The binder covers the exposed strands of a beta sheet, and the edge of a neighbouring helix, on an HPr family phosphocarrier protein from Bacillaceae. This surface mixes acidic side chains, hydrophobic patches and open backbone. The binder is a nanobody, numbered sequentially along its chain. Every structure and binding outcome here is a computed prediction, with no assay behind it.

Target: MNNLIELEVMLTEKQTVVELSQCLQSYKAEIYLQKVLNGVVHEVNLKSLLGLINVRLKNGDHVTVFAEGPEAAGAVQAVAAFLSGKQRS

Starting nanobody, the first lead: QVQLQESGGGLVQAGGSLRLSCAASERISSFQFMGWFRQGPGKEREFAAAIHLRIGRTYYADSVKGRFTISRDNDKNTVYLQMNSLKPDDTAVYYCAAARRGGYVTVEDESDYSYWGQGTQVTVSS

Predicted complex (target, then binder):
Amino acid sequence: MNNLIELEVMLTEKQTVVELSQCLQSYKAEIYLQKVLNGVVHEVNLKSLLGLINVRLKNGDHVTVFAEGPEAAGAVQAVAAFLSGKQRS
Amino acid sequence: QVQLQESGGGLVQAGGSLRLSCAASERISSFQFMGWFRQGPGKEREFAAAIHLRIGRTYYADSVKGRFTISRDNDKNTVYLQMNSLKPDDTAVYYCAAARRGGYVTVEDESDYSYWGQGTQVTVSS
Repeated sequence: MNNLIELEVMLTEKQTVVELSQCLQSYKAEIYLQKVLNGVVHEVNLKSLLGLINVRLKNGDHVTVFAEGPEAAGAVQAVAAFLSGKQRS
Repeated sequence: QVQLQESGGGLVQAGGSLRLSCAASERISSFQFMGWFRQGPGKEREFAAAIHLRIGRTYYADSVKGRFTISRDNDKNTVYLQMNSLKPDDTAVYYCAAARRGGYVTVEDESDYSYWGQGTQVTVSS
């Protein structure tokens, strides 16, 4: 298992992608998200704020999140909590 | 400097099979994606297949799904494209390409691949 999860995006109005990217900077892992749009696969590094803005996550999006590194499992859990609306700032 | 070398191209009858190989000059685990693009006569180069070298997922253009299979051998630093049920429309120069990690990558977009082989000709006769 490569520390990979599939989920539906359910952000609250108070959450920002800036908060997500900042939270993830401290994890010792490479953390990625893939989203399919019109049959095309887009992959973003979740530590890249510009990449995260450009992928334009919307509620209802189905995404794959995965990570590699010593803290990969914790990073995936943190992303999952954030994107499902459970993590606050 | 990264070098990619394709092999396995040639002439084949419609319905036949070929396997392309792409050998890399460094470990393929250093790349995020490797894949194959192709350019038919008078056409723009188009995506055919890719493999995510971290998680092993594979991606295919609709025109090749079910007929082509991309795979890898990390020990040989090689990616393969098994092409079955070949059609005359598959006639093209096939290019191996590789991408390193980036902030935002579109898997089917050739502009996100920084390393390229010189191509190998595949010709499918009717």

## Mutant 1

The nanobody's Phe33 goes to Asn, Ile55 to Met and Arg57 to Thr. Phe33 lies against target Glu43, Ile55 covers Leu4 and Phe66, and Arg57 bonds to Glu6 and Thr64. The mutant is expected to be a much weaker binder. It has no reliable pose, so the mutations cannot be judged separately.

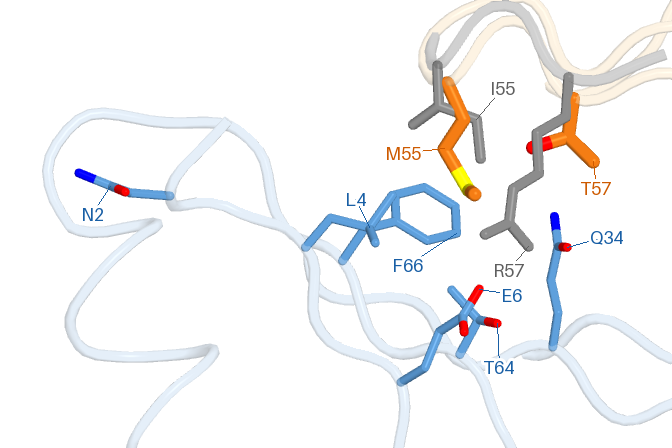
Ile55 to Met and Arg57 to Thr near target Leu4, Glu6 and Phe66, with old side chains gray, new ones orange and target residues blue. Here and below, any dashes link polar atoms that lie close in one sampled model; the text counts only contacts that most of the models share.

## Mutant 2

In CDR2, Arg54 to Asn and Arg57 to Thr replace the salt-bridge partners of target Glu68 and Glu6. The pair is computed to be unfavorable. Asn54 hydrogen-bonds to Glu68, while Thr57 makes no lasting contact. Removing both positive charges beside acidic residues probably explains the loss.

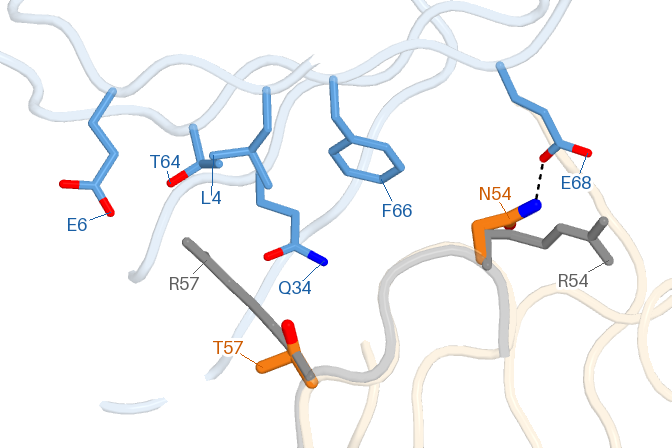
Arg54 to Asn and Arg57 to Thr near target Glu6, Thr64 and Glu68.

## Mutant 3

The mutations are Gln32 to Met, Arg54 to Lys and Thr106 to His. The old residues bond to target Glu43, Glu68 and His42, respectively. A far weaker binder is predicted, with uncertain placement. Lysine keeps the charge, but methionine lacks glutamine's hydrogen-bonding amide, and histidine may crowd His42.

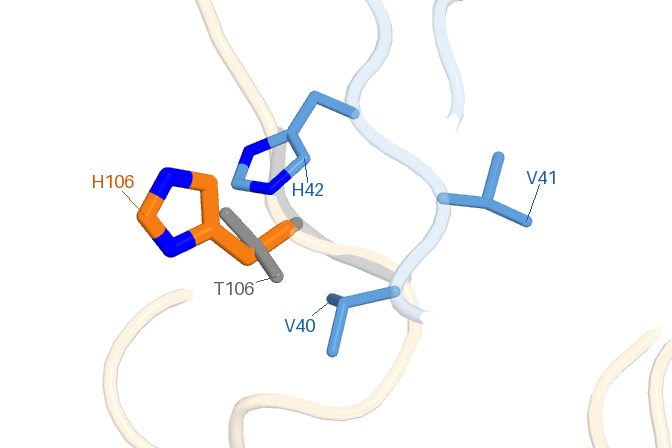
Thr106 to His beside target Val40, Val41 and His42.

## Mutant 4

Arg54 to Ser and Arg57 to Leu come with Val105 to Asp. The arginines pair with target Glu68 and Glu6, and Val105 bonds backbone to backbone with Glu43. This set is computed to be strongly unfavorable, and no dependable pose emerges. The shift toward negative charge plausibly suits this acidic surface poorly.

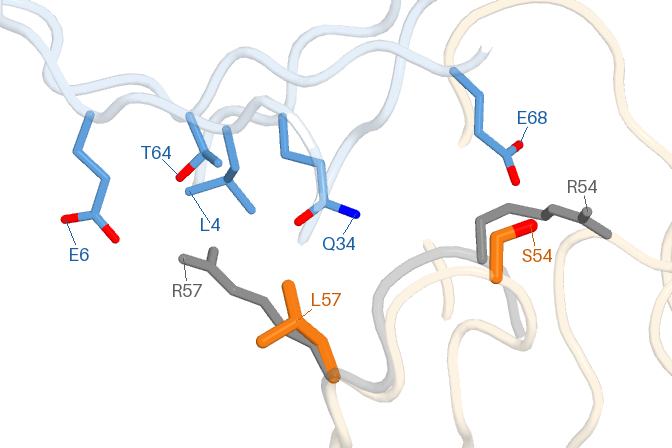
Arg57 to Leu and Arg54 to Ser, laid onto the earlier design's pose, near target Glu6 and Glu68.

## Mutant 5

Tyr59, which hydrogen-bonds to target Gln34 and touches Val41, goes to Leu. Gly103, backbone-bonded to target Asn45, goes to Ser. Predicted binding is much weaker, and the model cannot place the nanobody with confidence. The missing tyrosine hydroxyl could matter, as could altered loop geometry.

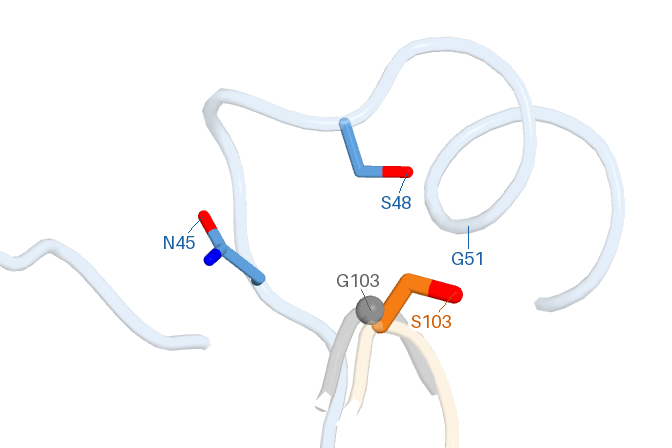
Gly103 to Ser near target Asn45, Ser48 and Gly51.

## Mutant 6

CDR3 takes Tyr104 to Ile, Thr106 to His and Val107 to Gln. Tyr104 nestles among target His42, Val44, Gly51, Asn54 and Val55, Thr106 meets His42, and Val107 lies along Val41. The computed effect is very unfavorable, with no trustworthy pose. Losing the broadly packed tyrosine is a likely contributor.

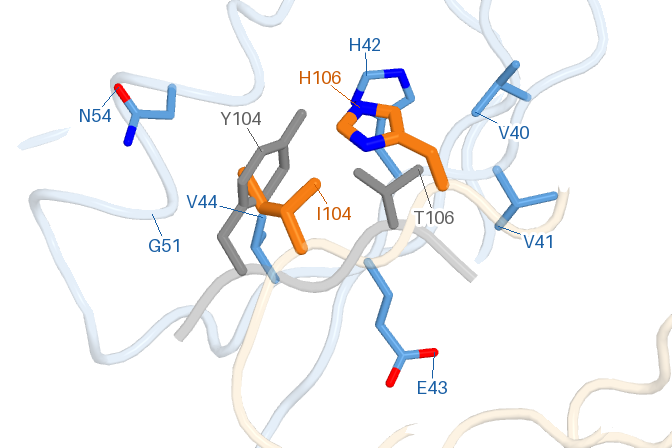
Tyr104 to Ile and Thr106 to His near target His42, Val44 and Asn54.

## Mutant 7

Phe33 to Tyr is paired with His52 to Arg. Phe33 rests on target Glu43, while His52 hydrogen-bonds to it and touches Phe66. This mutant is expected to be a stronger binder and becomes the current lead.

Tyr33 keeps its packing and adds hydrogen bonds to Gln34 and Glu43. Arg52 forms salt bridges with Glu43 and Glu68 while still lying on Phe66. Both seem to complement the polar sheet, though their shares are unresolved. Elsewhere, the nanobody's Glu108 gains a bond to the Val41 backbone, and Arg57 loses its bond to Thr64.

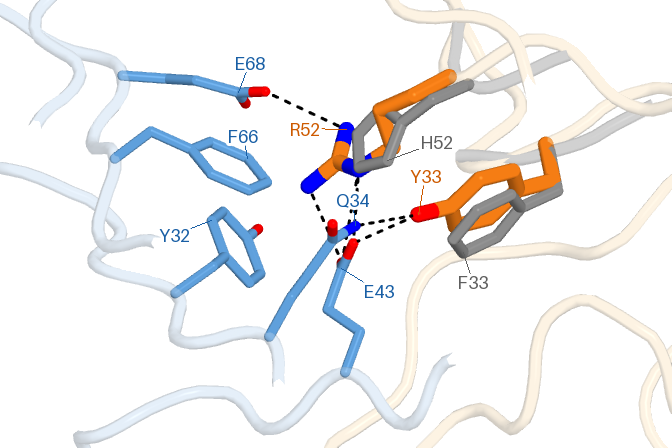
His52 to Arg and Phe33 to Tyr with target Gln34, Glu43, Phe66 and Glu68.

## Mutant 8

Next come Tyr33 to Ala, Arg101 to Phe and Val107 to Asn. Tyr33 bonds to target Gln34 and Glu43, Arg101 to Tyr32 and Glu68, and Val107 to the Val41 backbone. Against the current lead, a much weaker binder is expected. The pose is unresolved, but neither alanine nor phenylalanine can supply the side-chain bonds removed.

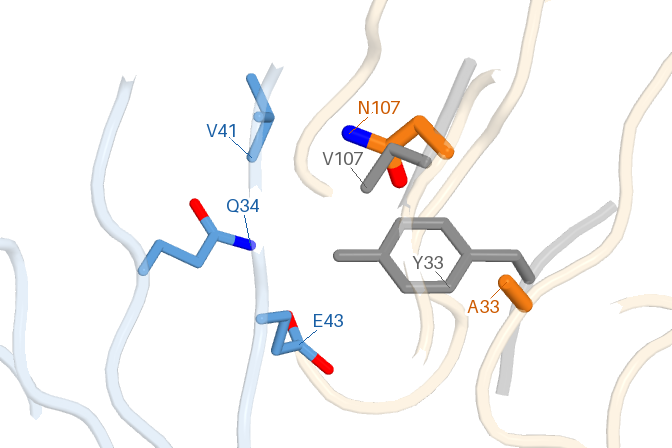
Tyr33 to Ala and Val107 to Asn near target Gln34, Val41 and Glu43.

## Mutant 9

This mutant carries Tyr33 to Arg, Arg54 to Gly and Ile55 to Val. The outgoing residues lie against target Glu43, Glu68 and Phe66, in that order. The combination is computed to be highly unfavorable, without a credible pose. Positive charge near Glu43 apparently cannot offset a lost ring and a trimmed CDR2.

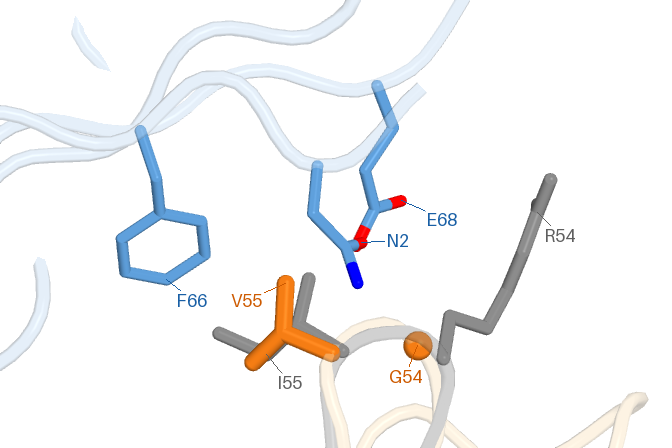
Ile55 to Val and Arg54 to Gly, laid onto the earlier design's pose, near target Phe66 and Glu68.

## Mutant 10

Gly102, which only grazes target Asn45, goes to Ser. Tyr104, hydrogen-bonded to target His42 and packed between strand and helix, goes to Leu. Binding is predicted to weaken sharply. Ser102 still just brushes Asn45. Leu104 keeps Val44, Asn54 and Val55 but loses His42 and Gly51, suggesting that this site needs tyrosine's reach and polarity, although the serine may contribute.

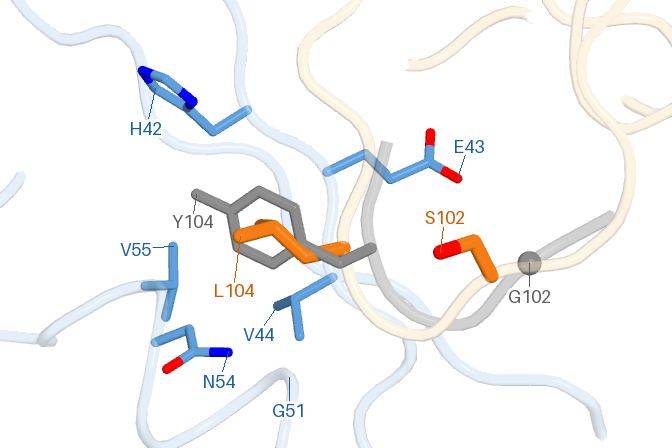
Tyr104 to Leu and Gly102 to Ser near target His42, Val44, Gly51 and Val55.

## Mutant 11

Thr106 to Ala is combined with Val107 to Ile. Thr106 touches target Val40 and hydrogen-bonds to His42, and Val107 runs along Val41. The result is expected to be a weaker binder. Ile107 preserves valine's contacts, but Ala106 retains only packing on His42, and the nanobody's Glu108 lets go of Val41. A looser fit along this strand may be responsible.

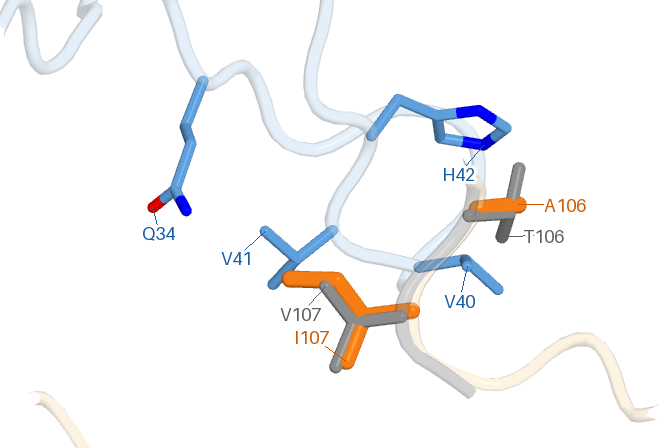
Thr106 to Ala and Val107 to Ile beside target Val40, Val41 and His42.

## Mutant 12

Here Val107 goes to Phe and Glu108 to Asp. Both old residues touch target Val41 and bond to its backbone, and Glu108 also meets Val40. The pair is computed to be strongly unfavorable, leaving the pose in doubt. Aspartate may be too short to reach the strand, but this mutant cannot separate that from the added ring.

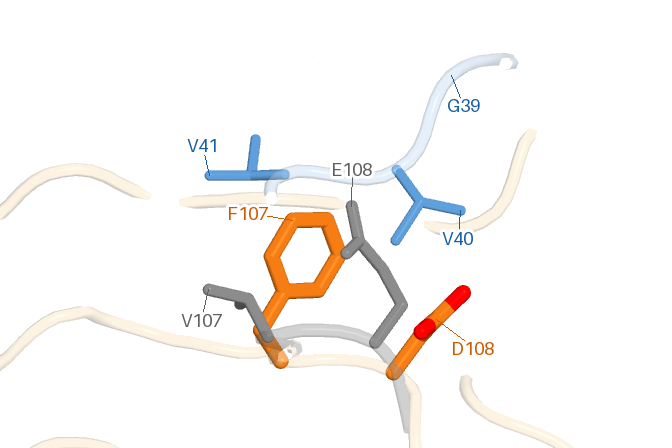
Glu108 to Asp and Val107 to Phe near target Gly39, Val40 and Val41.

## Mutant 13

Arg57 to Glu, Gly103 to Val and Val107 to Ile are made together. Arg57 now rests on target Leu4, while the others make backbone bonds to Asn45 and Val41. The prediction is a far weaker binder. Those contacts survive and Val103 adds Ser48, but the nanobody's Tyr59 and Glu108 lose contacts around Val40 and Val41. Negative charge near target Glu6, or a distorted CDR3, could be the cause.

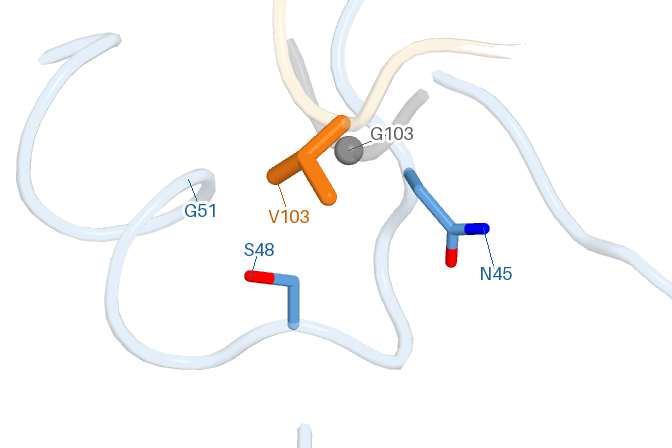
Gly103 to Val near target Asn45, Ser48 and Gly51.

## Mutant 14

Gly103, backbone-bonded to target Asn45, goes to Pro. Glu108, which touches target Val40 and Val41 and bonds to the latter's backbone, goes to Gln. The mutations are computed to be favorable, and both pass into the current lead.

Pro103 keeps the Asn45 bond and may stiffen the loop. Gln108 bonds to the backbone of both Gly39 and Val41, plausibly because an amide can donate hydrogen bonds as well as accept them. Either could drive the gain, which comes despite Tyr104 slipping off target Gly51 and Thr106 off Val40.

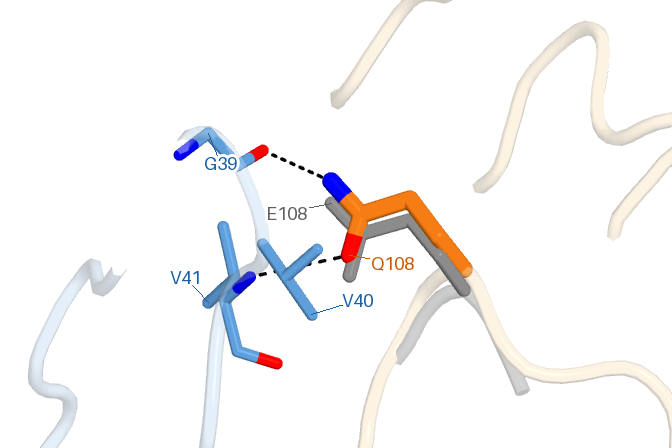
Glu108 to Gln beside target Gly39, Val40 and Val41.

## Mutant 15

Leu53, with no lasting target contact, goes to Val, and Val107, on target Val41, goes to Phe. Predicted binding is essentially unchanged, so the current lead stays. Val53 remains out of contact, and Phe107 touches Val41 without the backbone bond. Tyr104 and Thr106 regain target Gly51 and Val40, perhaps balancing the losses.

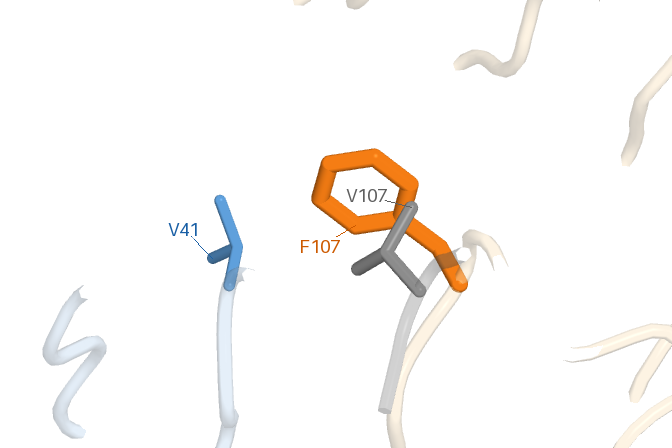
Val107 to Phe beside target Val41.

## Mutant 16

Val107 to Phe, again at target Val41, accompanies Thr58 to Gln, at a position without stable target contact. The computed effect is neutral and neither is kept. Gln58 finds no partner, and Phe107 again gives up the backbone bond. Its tolerance here suggests that Asp108, or the combination, hurt mutant 12.

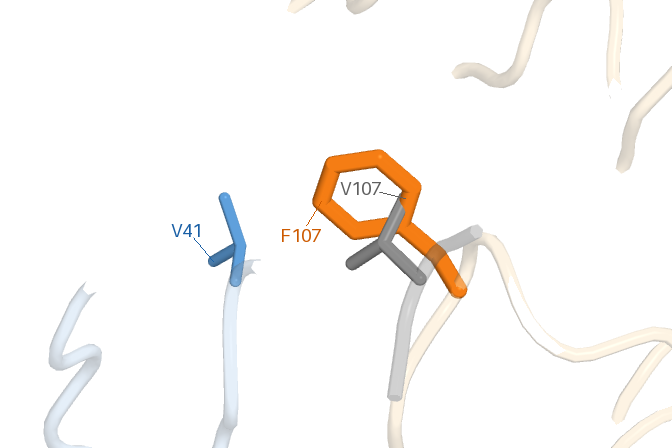
Val107 to Phe next to target Val41.

## Mutant 17

Arg54 to Gln replaces a salt-bridge partner of target Glu68, and Gly102 to Asp alters a residue that skims Asn45. The mutant is expected to bind about as well as the current lead, which stays. Gln54 still lies on Glu68, and Asp102 makes no steady contact. The charge at 54 may be dispensable because Arg52 and Arg101 also pair with Glu68.

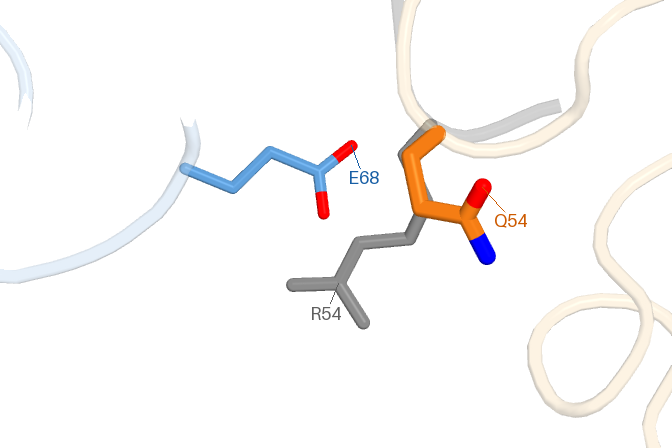
Arg54 to Gln beside target Glu68.

## Mutant 18

Ala99 to Leu and Asp109 to Asn, both at positions lacking steady target contact, join Val107 to Phe at target Val41. A stronger binder is expected, and this becomes the current lead.

Leu99 and Asn109 stay out of contact, and Phe107 behaves as in mutants 15 and 16, so the contacts do not explain the gain. Since those mutants were neutral, better internal loop support from Leu99 or the removal of Asp109's charge may be involved.

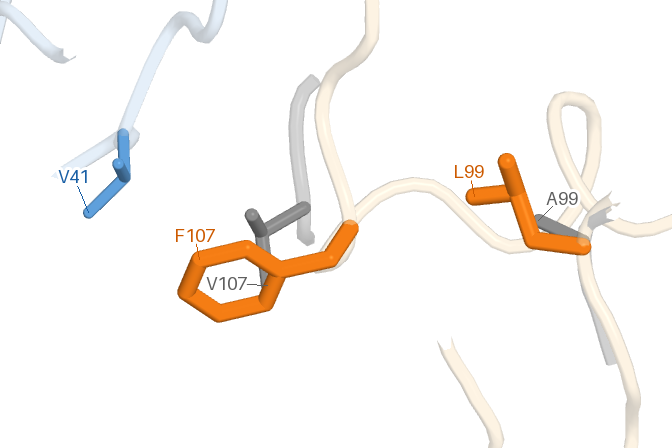
Val107 to Phe and Ala99 to Leu, with target Val41.

## Mutant 19

Arg52 goes to Glu and Arg54 to Tyr. Arg52 bridges target Glu43 and Glu68 and touches Phe66, while Arg54 rests on Glu68. This is computed to be very unfavorable. Glu52 keeps Phe66 but loses the salt bridges and puts its negative charge near Glu68. That repulsion probably outweighs Tyr54's new hydrogen bond to the target's Gly69 backbone.

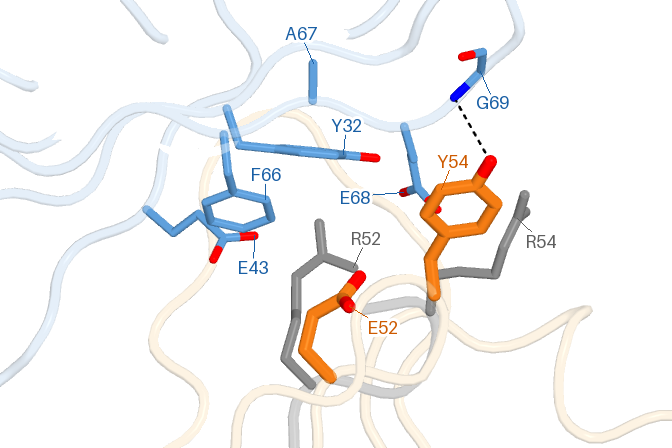
Arg52 to Glu and Arg54 to Tyr near target Glu43, Phe66, Glu68 and Gly69.

## The overall best design

Mutant 18 is the best design, with a confidently modelled interface and much stronger predicted binding than the start. It carries Phe33 to Tyr, His52 to Arg, Ala99 to Leu, Gly103 to Pro, Val107 to Phe, Glu108 to Gln and Asp109 to Asn.

Final sequence: QVQLQESGGGLVQAGGSLRLSCAASERISSFQYMGWFRQGPGKEREFAAAIRLRIGRTYYADSVKGRFTISRDNDKNTVYLQMNSLKPDDTAVYYCAALRRGPYVTFQNESDYSYWGQGTQVTVSS

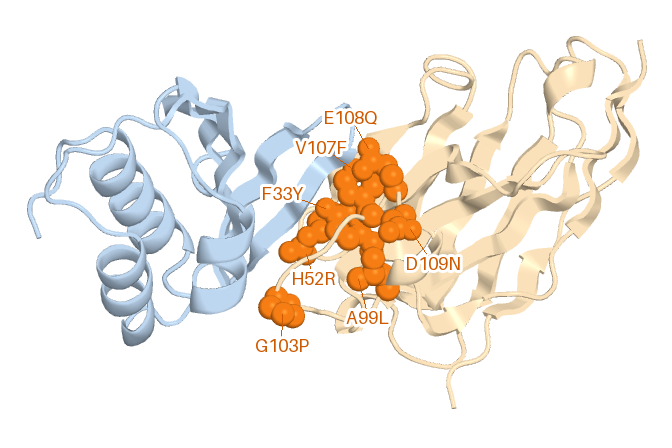
The whole final complex, with the target pale blue, the binder pale orange and side chains that differ from the start as orange spheres.

## What this target wants

The predictions favor positive charge and hydrogen-bond donors over the target's Glu43 and Glu68. On the nanobody, that means Arg52 reaching both, Arg101 pairing with Glu68, and Tyr33 bonding to Glu43 and Gln34. Ile55 covers target Phe66 and Tyr59 bonds to Gln34, while position 54 accepts glutamine in the later design.

They also favor a CDR3 that follows the target's exposed strand, with Pro103 and Val105 bonding backbone to backbone with Asn45 and Glu43. Tyr104 fills the site between His42 and the helix, Thr106 sits against Val40 and His42, and Gln108 offers an amide to the Gly39 and Val41 backbone. Position 107 accommodates valine or phenylalanine against Val41.

The computed results argue against acidic residues facing the target's glutamates, aliphatic replacements for Tyr104, shorter side chains at 106 or 108, and removing several polar contacts at once. Because every mutant combines mutations, these preferences remain inferences.